Side-chain swaps in a nanobody against CheD

The target is the probable chemoreceptor glutamine deamidase CheD from Acetobacter.

Target sequence: MLDADTILVTQGEMCISADPKIIIRTLVGSCIAACMFDSEAKIGGMNHFLLPDGSGISAASRLSYGFHAMECLINGLVKQGARKSNLCCKLFGGANIRSSLGDIGTRNAQFATDFLNSEGIPCVGASLGGDRGRKIRFWPVIGKAQQFMICDDFLLNHELETAKKDLLRRQNSAVQEVEFF

Starting nanobody, numbered sequentially along the chain: DVQLVESGGGLVQPGGSLRLSCAASGFTFSNYIMGWFRQAPGKEREFIGAIGAKTSFVYYADSEQGRFTISRDNSKNTLYLQMNSLRPEDTAVYYCAKLSPPRYYDESDEELFYWGQGTLVTVSS

Every structure and binding outcome here comes from a computed prediction of the interface, and none is measured.

1. With I to R at position 33 and F to I at position 57, the binder is predicted to grip far worse than the starting design. Binder I33 originally rests against target S64, F67 and H68, while binder F57 lies among target F67, F111, D114, F115 and S118. The mutant has no reliable pose, and neither swap can be blamed alone.

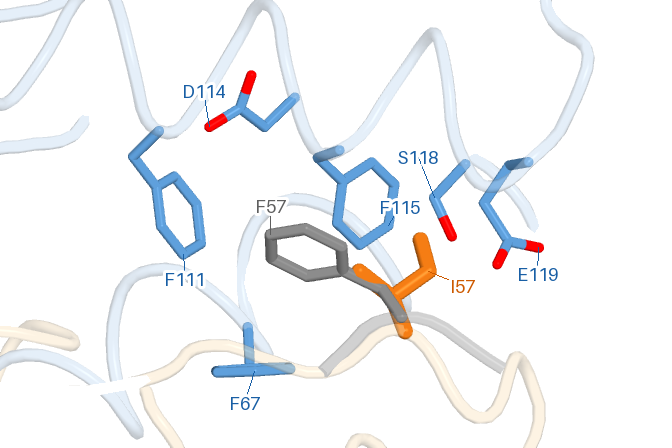
F to I at position 57, overlaid on the earlier pose, with the old side chain gray, the new one orange and target residues including F67, F111 and F115 blue. Throughout, dashed lines are the polar contacts of just the one model drawn; some don't hold up in repeat predictions, and the text doesn't count them.

2. The mutant with F to M at position 57 shows a loss in predicted affinity. It cannot be placed confidently on the target. Methionine is hydrophobic but flexible, so the target's cluster of phenylalanines probably prefers a flat, rigid ring.

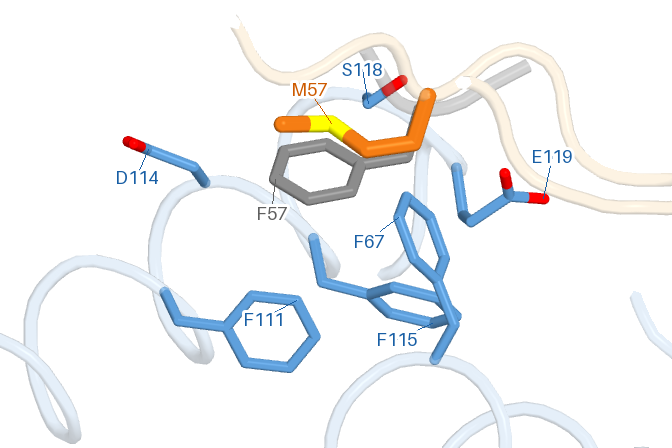
F to M at position 57, beside target F67, F111 and F115.

3. Given L to M at position 99 and P to Y at position 102, the modelled hold stays about the same. Binder M99 settles against target A60, which leucine only grazes, and position 102 trades target S64 and Y65 for H68. Binder Y105 loses target Q11 and L50, so gains and losses may cancel. The starting design remains the current lead.

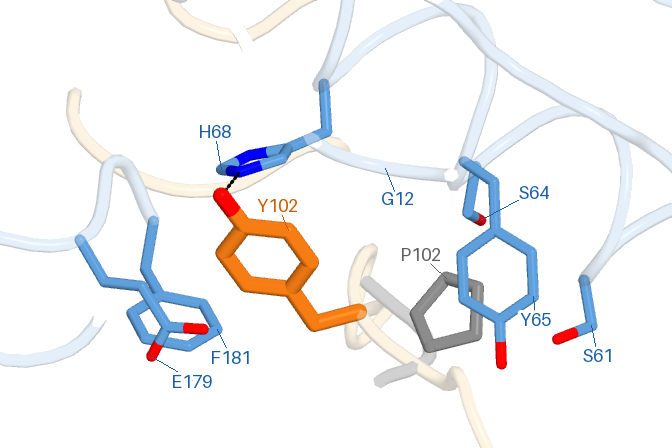
P to Y at position 102, with target S64, Y65 and H68.

4. With F to Y at position 57 and P to D at position 102, the predicted grip is far worse. No dependable pose emerges. Burying a hydroxyl among the target's phenylalanines could be costly, as could putting a charge where proline meets target S64 and Y65.

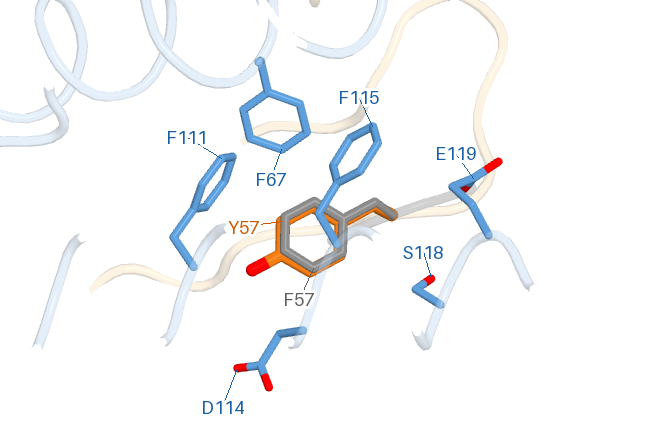
F to Y at position 57, with target F67, F111 and F115.

5. Swapping Y to E at position 104 brings essentially no change in computed affinity. Neither residue keeps a steady contact with the target, which may explain the indifference, although binder Y105 slips off target L50. The swap is not kept.

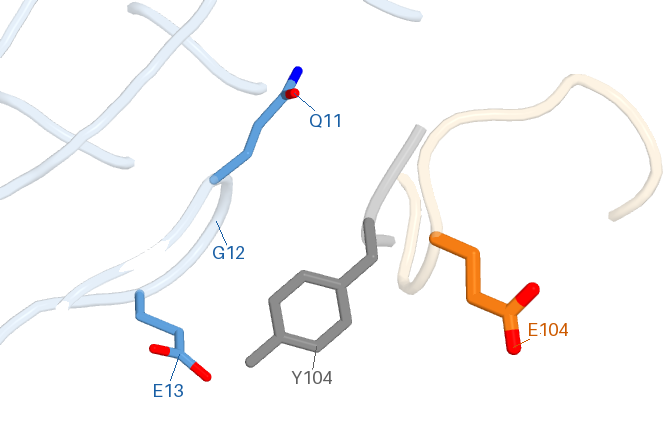
Y to E at position 104, near target Q11, G12 and E13.

6. With T to H at position 55 in place, the hold is expected to loosen. Binder T55 hydrogen-bonds to target E71 and fits against target F115 and E119. The mutant's placement is uncertain, but a bulkier ring plausibly cannot reproduce that close fit.

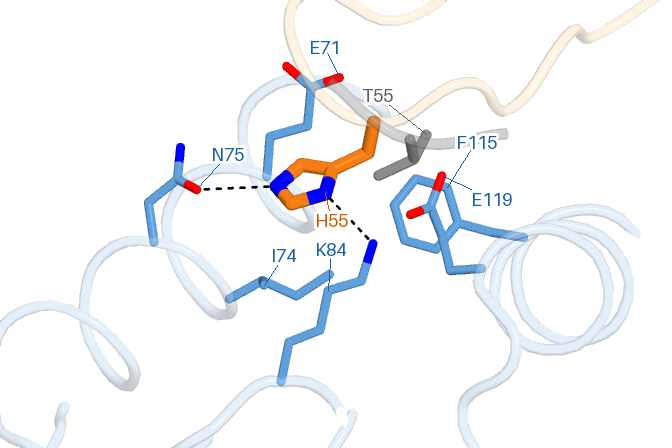
T to H at position 55, with target E71, F115 and E119.

7. With A to I at position 50 and K to F at position 54, the binder is predicted to grip far better. Binder I50 still meets target F67, and binder F54 keeps the backbone hydrogen bond to target E71 while laying its ring against E71 and N75. The pose shifts: binder Y104 gains a backbone hydrogen bond to target Y65, and binder F57 leaves target F111 and D114. Extra buried nonpolar surface may explain the gain. Both swaps enter the current lead.

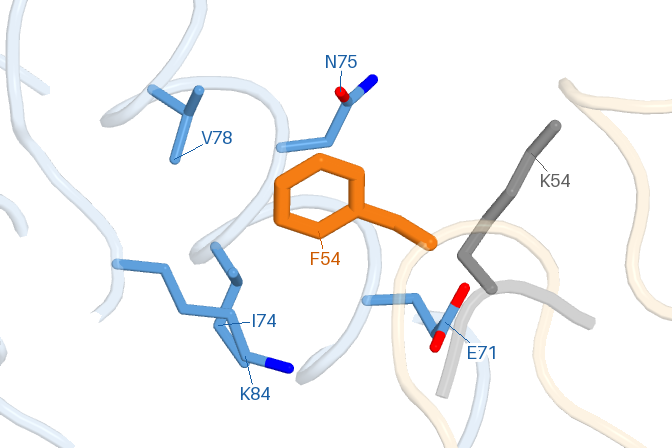
K to F at position 54, with target E71, I74 and N75.

8. The mutant with A to H at position 53 and D to H at position 109 shows a large loss in predicted affinity. In the current lead, binder A53 makes a backbone hydrogen bond to target E71, and binder D109 hydrogen-bonds to target S58 and S61. Histidine might crowd either site, but there is no trustworthy pose to show which.

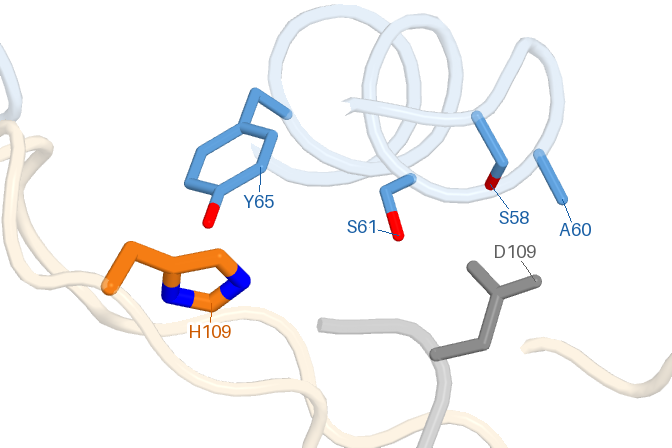
D to H at position 109, overlaid on the earlier pose, with target S58 and S61.

9. Once L to I at position 99 is made, the modelled hold tightens. Isoleucine touches target S64 less than leucine does, so its own contact does not explain the gain. The effect may be indirect, since binder I50 reaches target A60 and binder F57 regains target F111 and D114. This mutant becomes the current lead.

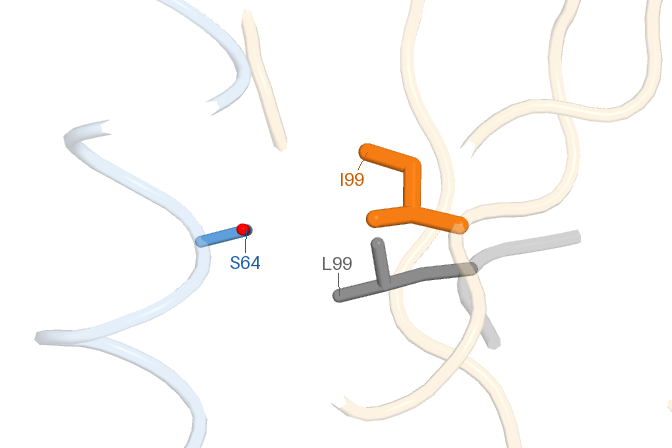
L to I at position 99, beside target S64.

10. With F to L at position 57 and P to L at position 101, the predicted grip is far worse. Binder L101 sits more fully against target H68, but binder L57 reaches only target F67 and E119, giving up F111, D114, F115 and S118. Backbone hydrogen bonds from binder positions 56 and 57 to target E119 also disappear. The missing ring is a likely cause, though the pairing leaves that unproven.

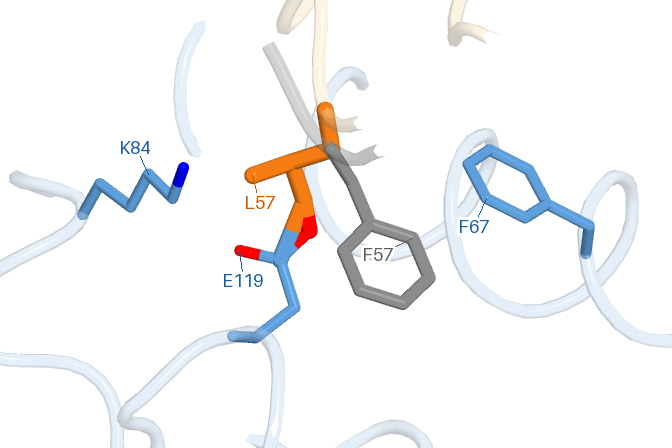
F to L at position 57, with the old binder overlaid on the new pose, near target F67, K84 and E119.

11. Swapping I to K at position 33 and F to T at position 57 brings a large loss in computed affinity. Both original side chains touch target F67, and the mutant finds no convincing pose. A charged residue and a small polar one presumably cover this aromatic surface poorly.

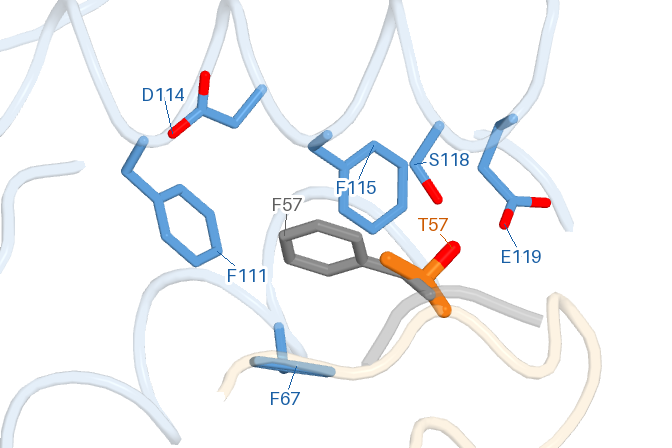
F to T at position 57, overlaid on the earlier pose, with target F67, F111 and F115.

12. Given I to A at position 50, the hold is expected to loosen. Isoleucine spans target A60, L63 and F67, whereas alanine only brushes F67, and binder Y59 loses target F67 and F111 as well. This reversal isolates one swap from mutant 7 and supports a contribution from I50 itself, probably through filling hydrophobic space. The current lead keeps I50.

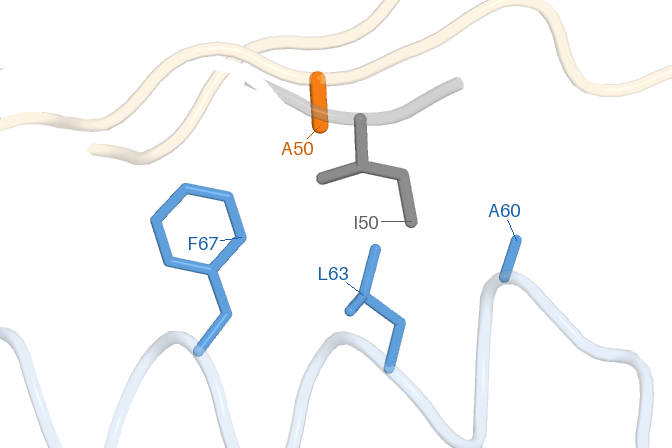
I to A at position 50, with target A60, L63 and F67.

13. With N to V at position 31 and E to S at position 107, the binder is predicted to grip about the same. Position 31 has no lasting target contact in either form. Binder S107 lacks the backbone hydrogen bond that E107 makes to target Y65, which suggests that this bond is dispensable. Neither swap is carried forward.

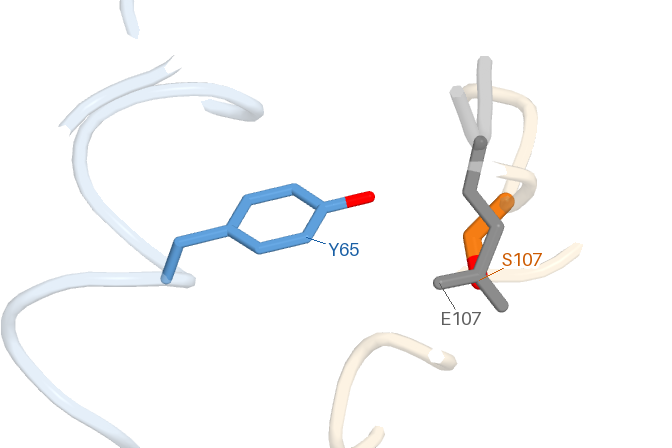
E to S at position 107, beside target Y65.

14. The mutant with Y to H at position 104 and D to G at position 106 shows a gain in predicted affinity. Binder H104 preserves a backbone hydrogen bond to target Y65, and binder G106 adds another, where aspartate only skims target I57 and Y65. Glycine's flexibility may let the loop approach more closely, although the credit belongs to the pair. Both swaps join the current lead.

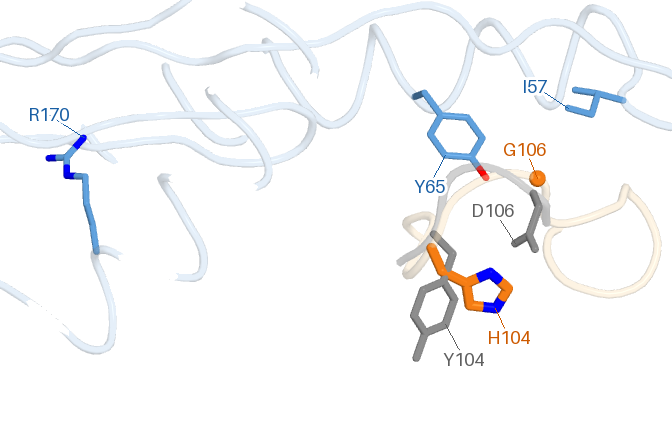
Y to H at position 104 and D to G at position 106, with target I57, Y65 and R170.

15. With I to H at position 33 in place, the modelled hold loosens. Histidine keeps target F67, adds contact with target H68 and hydrogen-bonds to target E71, while binder P101 loses target H68. The new contacts may fail to repay that loss and the cost of stripping water from a polar ring.

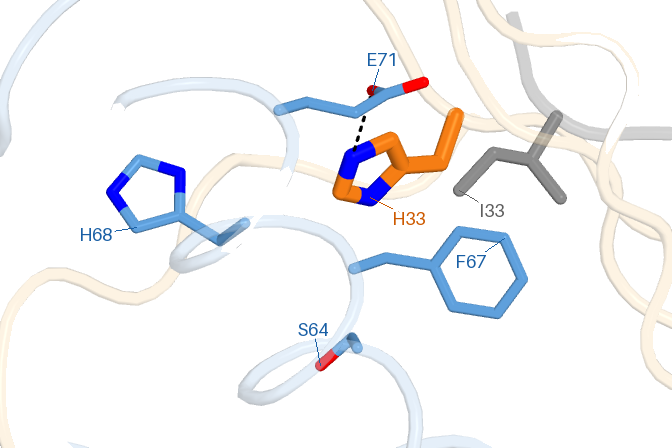
I to H at position 33, with target F67, H68 and E71.

16. With F to V at position 113, the predicted grip is about the same. Valine gives up the ring's contacts with target A60 and S61, while binder I33 picks up target S64. The ring seems to contribute little, and the current lead stands.

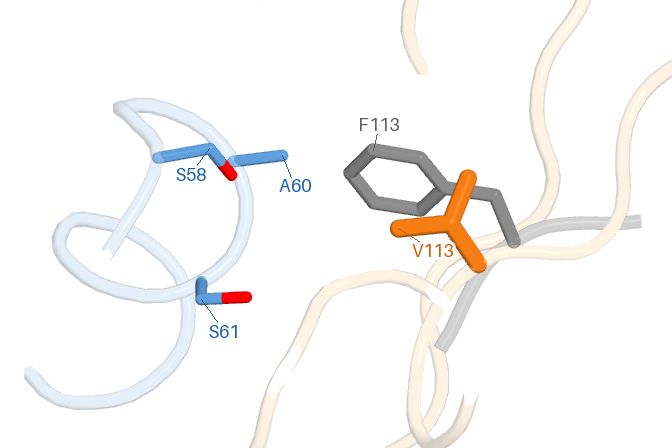
F to V at position 113, near target S58, A60 and S61.

17. Swapping I to W at position 51 and Y to L at position 105 brings a loss in computed affinity. Position 51 hardly meets target F67 either way, while position 105 keeps target P52 and exchanges L50 for Q11 and Y65. Binder D109 and L112 both lose contacts with target S61, so a disturbed CDR3 loop may be responsible, whichever swap causes it.

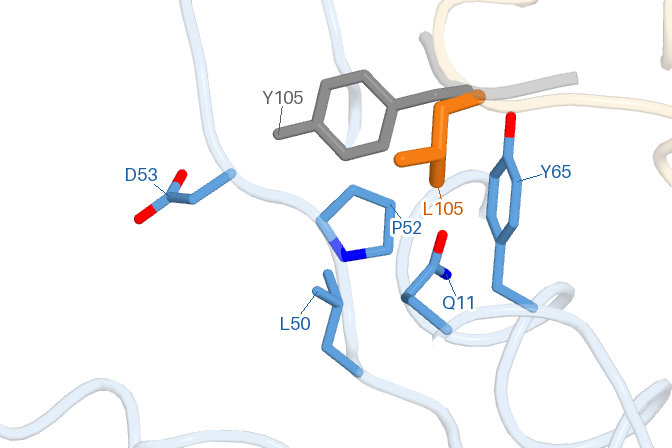
Y to L at position 105, with target Q11, L50, P52 and Y65.

18. Given I to R at position 33 and Y to F at position 59, the hold is expected to stay about the same. Binder F59 retains target L63, F67 and F111 without the hydroxyl. Binder R33 keeps target F67, hydrogen-bonds to target H68 and forms a salt bridge with target E71. Losses elsewhere may offset this, as binder I50 leaves target L63 and binder P101 leaves target H68. Arginine can thus be accommodated, hinting that mutant 1 suffers mainly at position 57, although its background differs. Neither swap is kept.

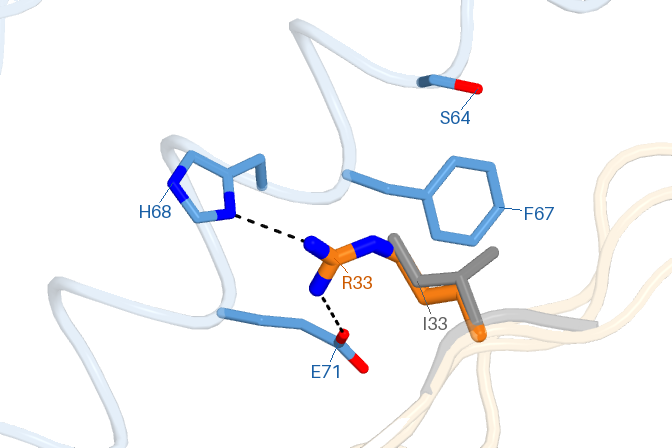
I to R at position 33, with target F67, H68 and E71.

The best design overall is mutant 14, predicted to bind far better than the start. It carries A to I at position 50, K to F at position 54, L to I at position 99, Y to H at position 104 and D to G at position 106.

Final sequence: DVQLVESGGGLVQPGGSLRLSCAASGFTFSNYIMGWFRQAPGKEREFIGIIGAFTSFVYYADSEQGRFTISRDNSKNTLYLQMNSLRPEDTAVYYCAKISPPRHYGESDEELFYWGQGTLVTVSS

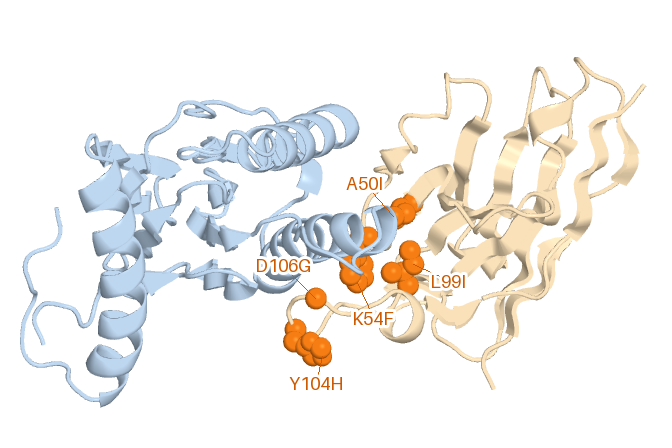
The whole final complex, with the target pale blue, the binder pale orange and the side chains that differ from the start as orange spheres.

The predictions favor a binder whose CDR2 covers the hydrophobic patch around target L63, F67, F111 and F115. That means phenylalanine at position 57, a substantial nonpolar side chain such as isoleucine at 50, and an aromatic ring at 59, whose hydroxyl appears optional. Beside target E71, they favor the small, hydrogen-bonding threonine at binder position 55, along with phenylalanine at 54, whose benefit is seen only together with I50. In CDR3, they favor isoleucine at 99 and the pair H104 and G106, which make backbone hydrogen bonds to target Y65.

Binder positions 31, 107 and 113 tolerate the swaps tried, and added polar contacts at 33 bring no predicted advantage over isoleucine. The predictions disfavor histidine at 33 or 55, the paired histidines at 53 and 109, and W51 combined with L105. Above all, they disfavor replacing binder F57, since every mutant lacking it is predicted to bind more weakly.